The target was the secretion system C-terminal sorting domain-containing protein of Flavivirga aquatica.

Target sequence (possibly a single domain): MPNPVSNVGNLIIDASVNENQKITYAFYTMQGNITGPLKELNINKGCNQIIVDLASHSNFLSNTMYVLIVNGNGWTKSIQIVTNN

Starting nanobody, numbered sequentially rather than by an antibody scheme: QVQLQESGGGLVQAGDSLRLSCAASGRTSSIIAMGWFRQAPGKEREFVAGISWSSGSTHYADFVKGRFTISRDNVKNTVYLQMNSLKPEDTAVYYCAALALSPSLSPTELYNYWGQGTQVTVSS

Predicted starting complex, target first:
Amino acid sequence: MPNPVSNVGNLIIDASVNENQKITYAFYTMQGNITGPLKELNINKGCNQIIVDLASHSNFLSNTMYVLIVNGNGWTKSIQIVTNN
Amino acid sequence: QVQLQESGGGLVQAGDSLRLSCAASGRTSSIIAMGWFRQAPGKEREFVAGISWSSGSTHYADFVKGRFTISRDNVKNTVYLQMNSLKPEDTAVYYCAALALSPSLSPTELYNYWGQGTQVTVSS
Repeated sequence: MPNPVSNVGNLIIDASVNENQKITYAFYTMQGNITGPLKELNINKGCNQIIVDLASHSNFLSNTMYVLIVNGNGWTKSIQIVTNN
Repeated sequence: QVQLQESGGGLVQAGDSLRLSCAASGRTSSIIAMGWFRQAPGKEREFVAGISWSSGSTHYADFVKGRFTISRDNVKNTVYLQMNSLKPEDTAVYYCAALALSPSLSPTELYNYWGQGTQVTVSS
């Protein structure tokens, strides 16, 4: 099931990694188009909470499904969200 | 690797229906979405319909206006595009595409696997 989210607030992503690394993340429409910025951040070996600020993404339509793609060194994670209002 | 094979294209008359199929094979467990795109001669490729693999949620381009329906069969790893009330402007090569997670996924081309395309021609 897609995760419902508001247009404000934070999405928290847990990631455990085996080495310090740079990750990227971005939101995409189901058409495959990036919506909003491609973000980069460095994370440390071990357990991390990645905080994604939804309020900084200005192009979300209400009641719409988006895919958040997180890329790290040798791994990729997807999270499907549905916006409210 | 994921391989996609389209079928079901052909020549039909305006108002007719046609059903496209796309079978996925290979490393299909990585697929999170599949969709249909089309390209008419001299035009850019455009999105037609997509379906989330986990939730089954569907998404359609505005020009579809309820005429097309995307569906899936997870056991066969196959998606379908039912096209009703076809118009001459629907004439195009229809491509199946998949978003499959991989360690090297491009941030600029989310759908990373594509079929060879199947021609749909709608005569007036």

All structures and binding effects described here were computed, and none was measured.

## Trial 1

H59N, P107T and L110M were made together in the starting binder. H59 had rested against target M30, P107 had touched target L38 and made a backbone hydrogen bond to Y28, and L110 had contacted target Y28, G32 and I69. Once these substitutions were introduced, the nanobody became a weaker predicted binder. It could not be placed reliably on the target, so no contacts explained the loss.

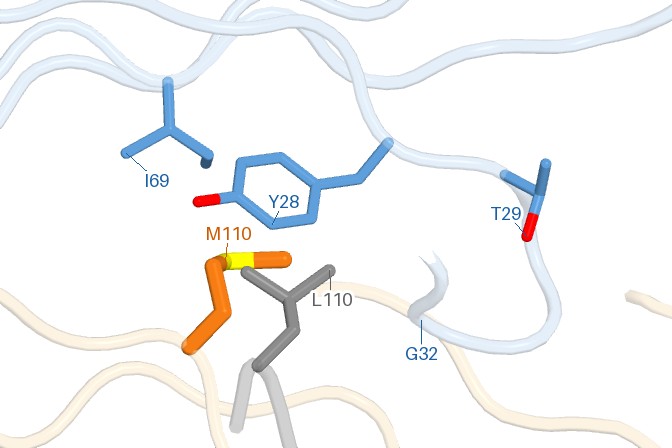
L110M, with the old side chain in gray, the new one in orange, and target Y28, G32 and I69 in blue. Each close-up shows one of several predicted models, with close polar atoms joined by dashes; the text goes by what most predictions agree on, which may be fewer bonds.

## Trial 2

S54A removed a CDR2 hydroxyl that had hydrogen-bonded to target Q80, and L110Y replaced the CDR3 leucine beside target Y28, G32 and I69. For this variant, the modelled interface bound worse. Its geometry was uncertain; either the missing hydrogen bond or the larger, more polar tyrosine could have contributed.

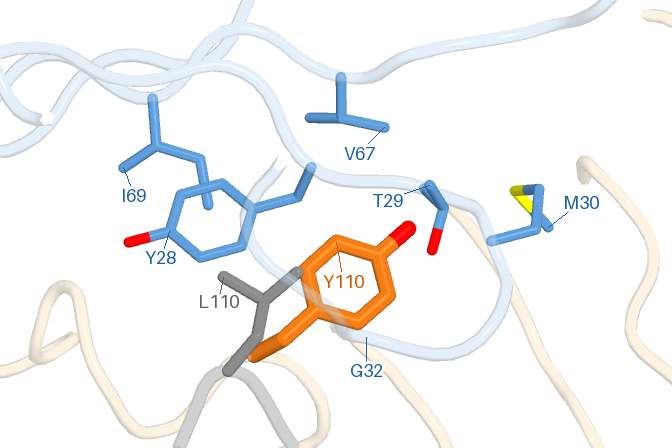
L110Y near target Y28, G32, V67 and I69.

## Trial 3

W53V and E109D changed binder residues with no consistent target contact, while Y111F changed a CDR3 tyrosine that had hydrogen-bonded to the target's M30 backbone and touched Q31 and G32. Applied to this binder, the set was predicted to be detrimental. No dependable structure emerged, but phenylalanine lacks the hydroxyl for that bond, a plausible cost.

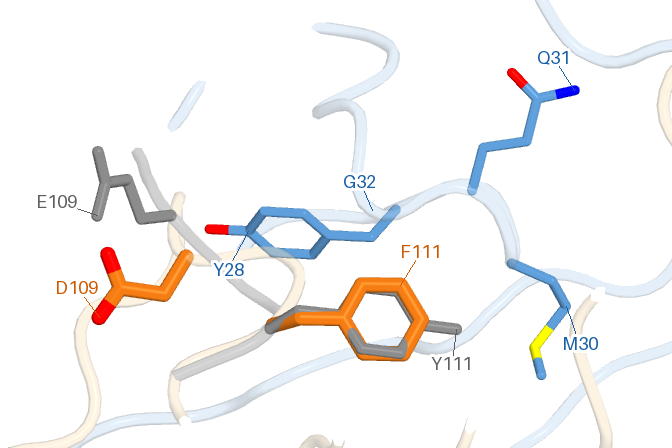
Y111F and E109D overlaid on the earlier design's pose, with target M30, Q31 and G32.

## Trial 4

S55R, at a CDR2 serine touching target P2, was paired with Y111F, at the tyrosine bonded to target M30. Predicted affinity was lower than that of the running best. The binding mode was unresolved, and the effect of a bulky, charged arginine could not be separated from loss of the tyrosine hydroxyl.

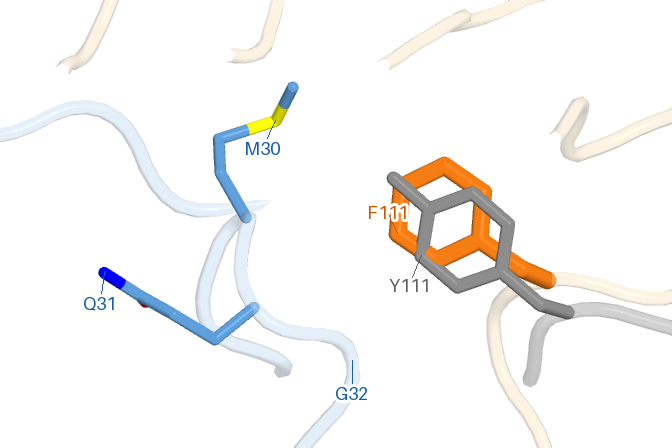
Y111F beside target M30, Q31 and G32.

## Trial 5

This trial combined A33Y, S57Y and Y111E. In CDR1, A33 had grazed target M30; S57 had lain against target M65, and Y111 against the target's M30–G32 loop. Computed binding worsened, and the new contacts could not be assigned. The added rings may have crowded the interface, or glutamate may have been a poor substitute for the aromatic surface at 111.

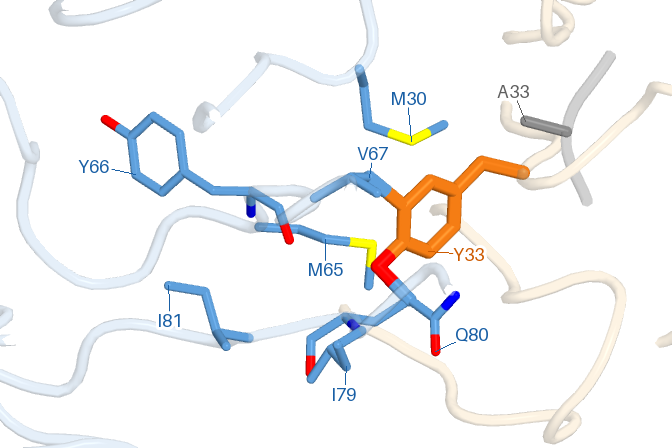
A33Y with target M30, M65, V67 and Q80.

## Trial 6

P103T replaced a CDR3 proline next to target G74, and L110W the leucine on target Y28, G32 and I69. With both in place, the binder was predicted to hold the target less tightly. It had no well-defined placement. Tryptophan may have been too large, or losing proline may have loosened the loop.

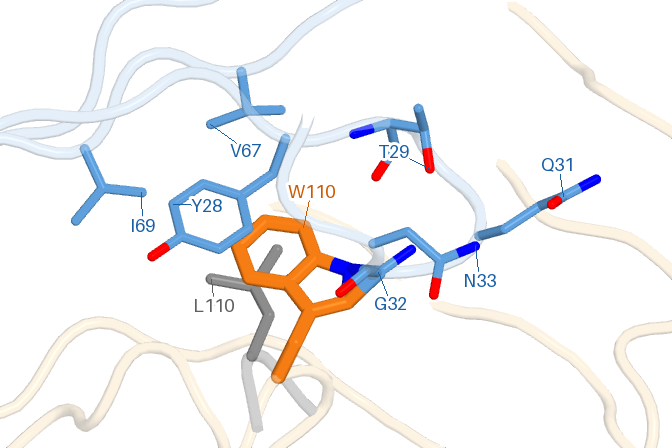
L110W among target Y28, G32, V67 and I69.

## Trial 7

H59F, L101E and L110W altered the binder's contacts with target M30, with T76 and S78, and with the Y28 patch, respectively. The resulting interface was expected to bind worse. Without a trustworthy model of the complex, a partly buried charge at 101 and extra bulk at 59 or 110 remained only possibilities.

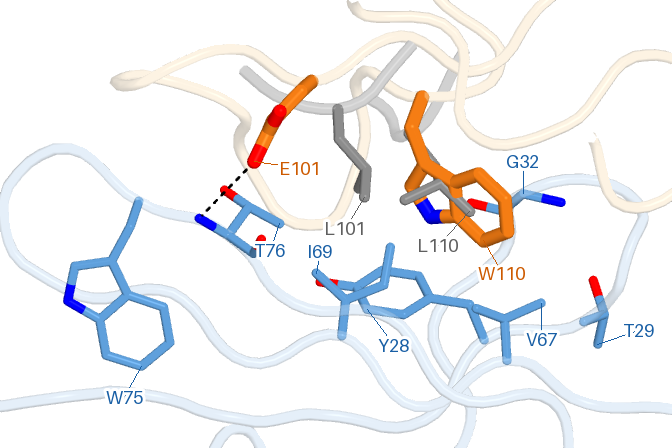
L110W and L101E with target Y28, I69, W75 and T76.

## Trial 8

Y111K replaced the tyrosine on the target's M30–G32 loop, alongside W53V and E109D, where the binder had made no lasting contact. The combination was predicted to harm binding. The variant's position was unclear, though a flexible, charged lysine would probably struggle to reproduce the ring's fit.

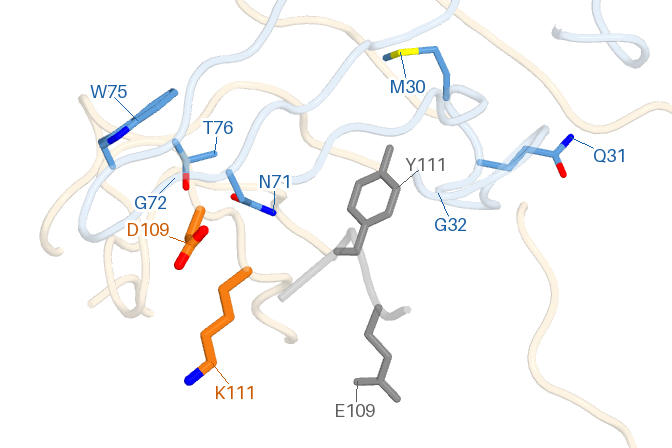
Y111K and E109D overlaid on the earlier design's pose, with target M30, Q31, G32 and W75.

## Trial 9

S102Q, P103Y and Y111F all fell in CDR3. The S102 backbone had hydrogen-bonded to target T76, P103 had touched target G74, and Y111 had bonded to target M30. Modelled affinity fell below that of the running best. No reliable arrangement was found; a reshaped loop or the absent hydroxyl at 111 might have been responsible.

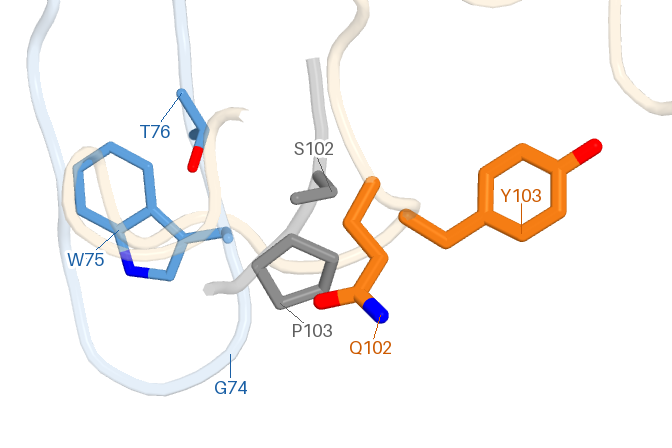
P103Y and S102Q overlaid on the earlier design's pose, with target G74, W75 and T76.

## Trial 10

L101G and S102T changed binder residues along the target's T76–S78 strand, and L110P changed the leucine against target Y28. The predicted consequence was poorer binding, with no settled orientation on the target. Glycine and proline would both remove leucine surface and alter backbone preferences, which may have disrupted CDR3.

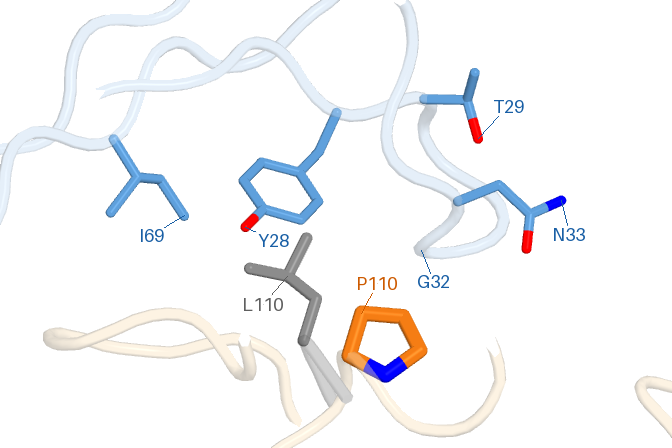
L110P near target Y28, G32 and I69.

## Trial 11

L99W alone enlarged a CDR3 leucine that had no persistent target contact. Once it was introduced, the nanobody was predicted to be neither a tighter nor a weaker binder. W99 reached target Y28, M30, G32, V67 and I69, while binder L110 lost its contact with I69. The two side chains may have competed for the same surface, offsetting the gain. The substitution was not kept.

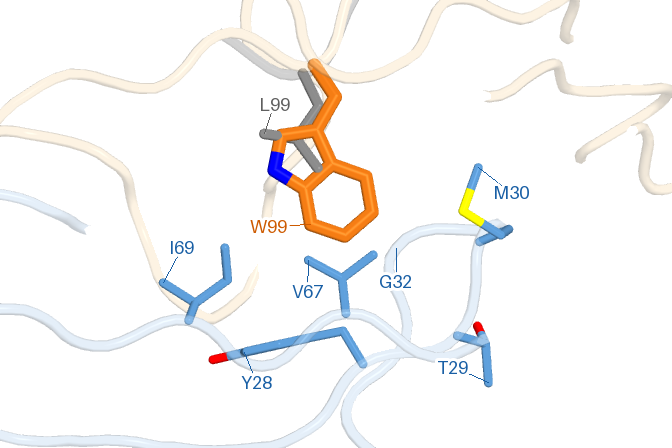
L99W with target Y28, M30, G32, V67 and I69.

## Trial 12

I32L changed a CDR1 residue that had skimmed target V67, I69, S78 and Q80. It came with P103V, next to target G74, and Y111N, on the target's M30–G32 loop. For this variant, the computed interface bound worse, and the starting design remained the running best. Contacts could not be established, though asparagine was probably too short to stand in for tyrosine.

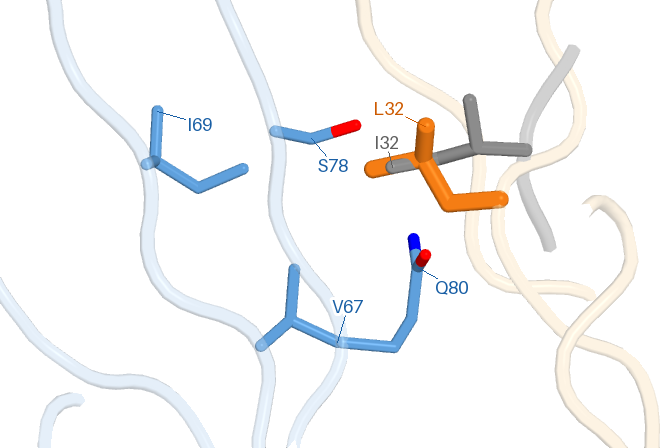
I32L facing target V67, I69, S78 and Q80.

## Trial 13

L110F alone replaced the leucine touching target Y28, G32 and I69. Applied to this binder, it was predicted to be beneficial, and the variant became the running best. F110 kept target Y28 and G32 and met V67 in place of I69. Binder framework residue F47 gained contact with target M30, while Y111 lost contact with target Q31. A flat, nonpolar ring probably filled this largely hydrophobic patch better than leucine had.

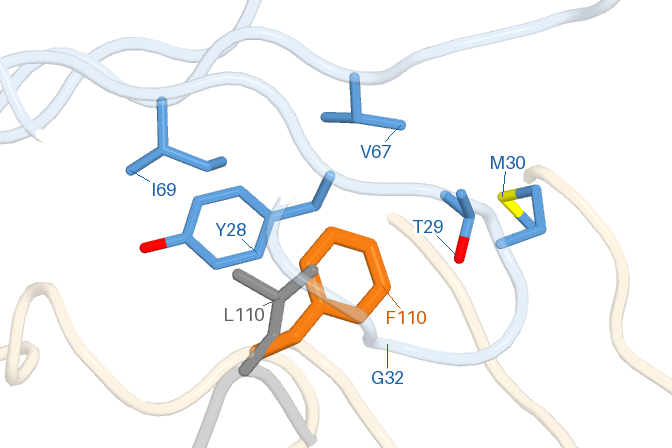
L110F with target Y28, G32, V67 and I69.

## Trial 14

F110A removed the ring that had covered target Y28, G32 and V67. Predicted affinity was far lower than that of the running best, so F110 stayed. The variant could not be positioned with confidence. As a single substitution, it suggested that this binder depended on substantial hydrophobic bulk at 110, which a methyl group could not supply.

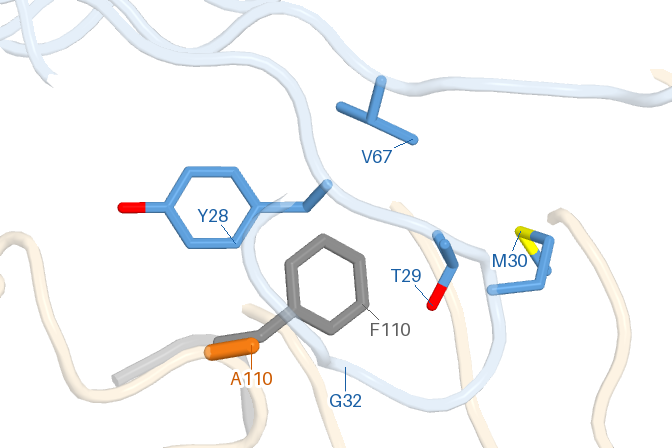
F110A beside target Y28, G32 and V67.

## Trial 15

A33I enlarged the alanine against target M30, and L105Y replaced a CDR3 leucine that had only brushed target I69, N71 and T76. Predicted binding improved, and both joined F110 in the running best. I33 contacted target M30 and V67, and Y105 settled against target I69 and T76. Binder S54 lost its hydrogen bond to target Q80, and P107 its contact with target L38. Fuller nonpolar packing seemed to outweigh these losses, although neither substitution could be credited alone.

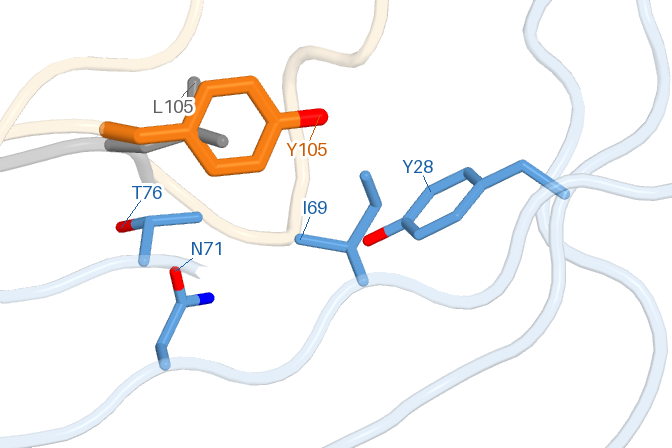
L105Y with target Y28, I69, N71 and T76.

## Trial 16

G50S changed a CDR2 glycine in marginal contact with target M30, and L99W changed a leucine now lightly touching target V67 and I69. With the pair introduced, the nanobody became a far weaker predicted binder, and neither was kept.

S50 hydrogen-bonded to the target's M30 backbone, and W99 met target Y28, G32 and I69. Binder Y105 gained a backbone hydrogen bond to target N71, and Y111 regained target Q31. However, I33 and F110 both lost target V67, and F47 lost target M30. W99 may have crowded F110, or serine may not have fitted where glycine had. New hydrogen bonds were no guarantee of a better prediction.

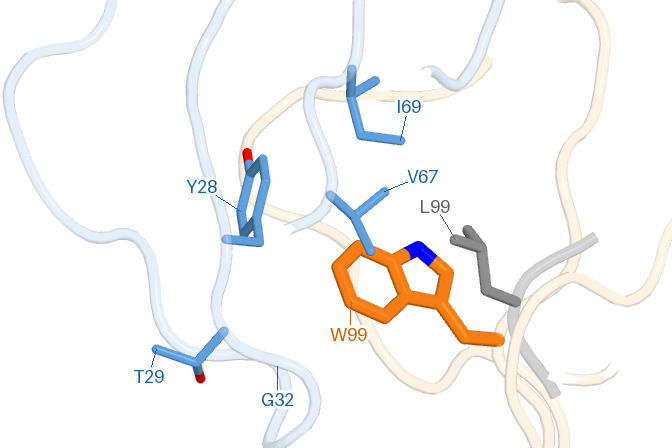
L99W near target Y28, G32, V67 and I69.

## Trial 17

S57L, L99W and F110L were made together. S57 had touched target M65, L99 had grazed target V67 and I69, and F110 had covered target Y28, G32 and V67. For this variant, the modelled interface bound better, and all three substitutions entered the running best.

L57 spanned target P2 and M65, both nonpolar partners suited to leucine. W99 contacted target Y28, M30, G32, V67 and I69, while L110 kept Y28 and G32. Binder Y105 gained a hydrogen bond to target Y28, and Y111 regained target Q31. Contacts from binder I33, F47 and L101 to target V67, M30 and T76, respectively, were lost. The smaller residue at 110 may have made room for tryptophan, but that pairing had been neutral in trial 11, so L57 or the presence of I33 and Y105 probably mattered too.

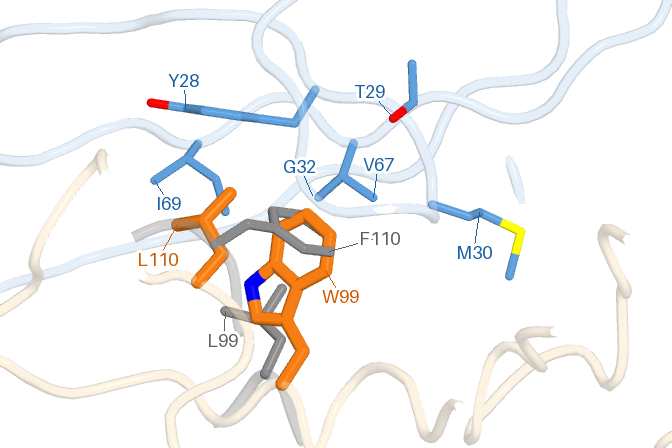
L99W and F110L with target Y28, M30, G32, V67 and I69.

## Trial 18

I32M replaced an isoleucine at the fringe of target V67, S78 and Q80, and S102Y replaced the serine whose backbone bonded to target T76. The pair was predicted to be strongly detrimental and was not kept. M32 engaged its target neighbours more fully, but Y102 lost the hydrogen bond and scarcely reached T76. Binder L57, W99 and L101 also lost contact with target P2, I69 and S78, respectively. Tyrosine may have pushed CDR3 off the strand, although methionine could also have shifted the binder.

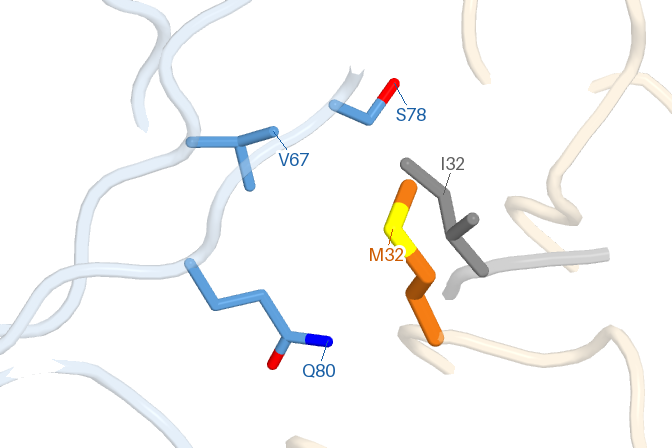
I32M facing target V67, S78 and Q80.

## Overall best design

The design from trial 17 was the best overall. It carried A33I, S57L, L99W and L105Y, with position 110 back at leucine. It was predicted to bind far better than the start, with moderate confidence in the modelled interface.

Final sequence: QVQLQESGGGLVQAGDSLRLSCAASGRTSSIIIMGWFRQAPGKEREFVAGISWSSGLTHYADFVKGRFTISRDNVKNTVYLQMNSLKPEDTAVYYCAAWALSPSYSPTELYNYWGQGTQVTVSS

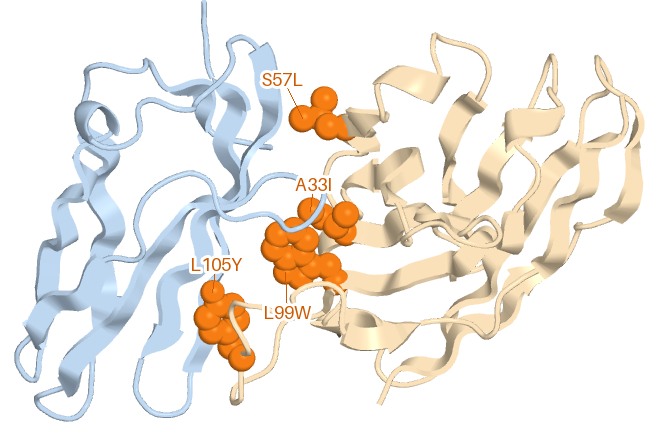
The whole final complex, with the target in pale blue, the binder in pale orange, and side chains that differ from the start as orange spheres.

## What the predictions favored

The predictions favored hydrophobic coverage of target Y28, M30, G32, V67 and I69. The binder supplied it with a branched aliphatic residue at 33, tryptophan at 99, leucine at 110, and a tyrosine at 105 that also hydrogen-bonded to target Y28. Positions 99 and 110 appeared to share limited space: phenylalanine at 110 helped beside L99, whereas W99 was retained only beside L110.

Around that center, the best design kept hydrogen bonds from binder Y111 to the target's M30 backbone, from the S102 backbone to target T76, and from S52 to target Q80. Nonpolar L57 covered target P2 and M65.

The clearest thing to avoid was shrinking binder position 110 to alanine. With less certainty, because the substitutions came in groups, the predictions also disfavored replacing Y111, S102 or P103, placing methionine, tyrosine, tryptophan or proline at 110, and combining S50 and W99 with F110.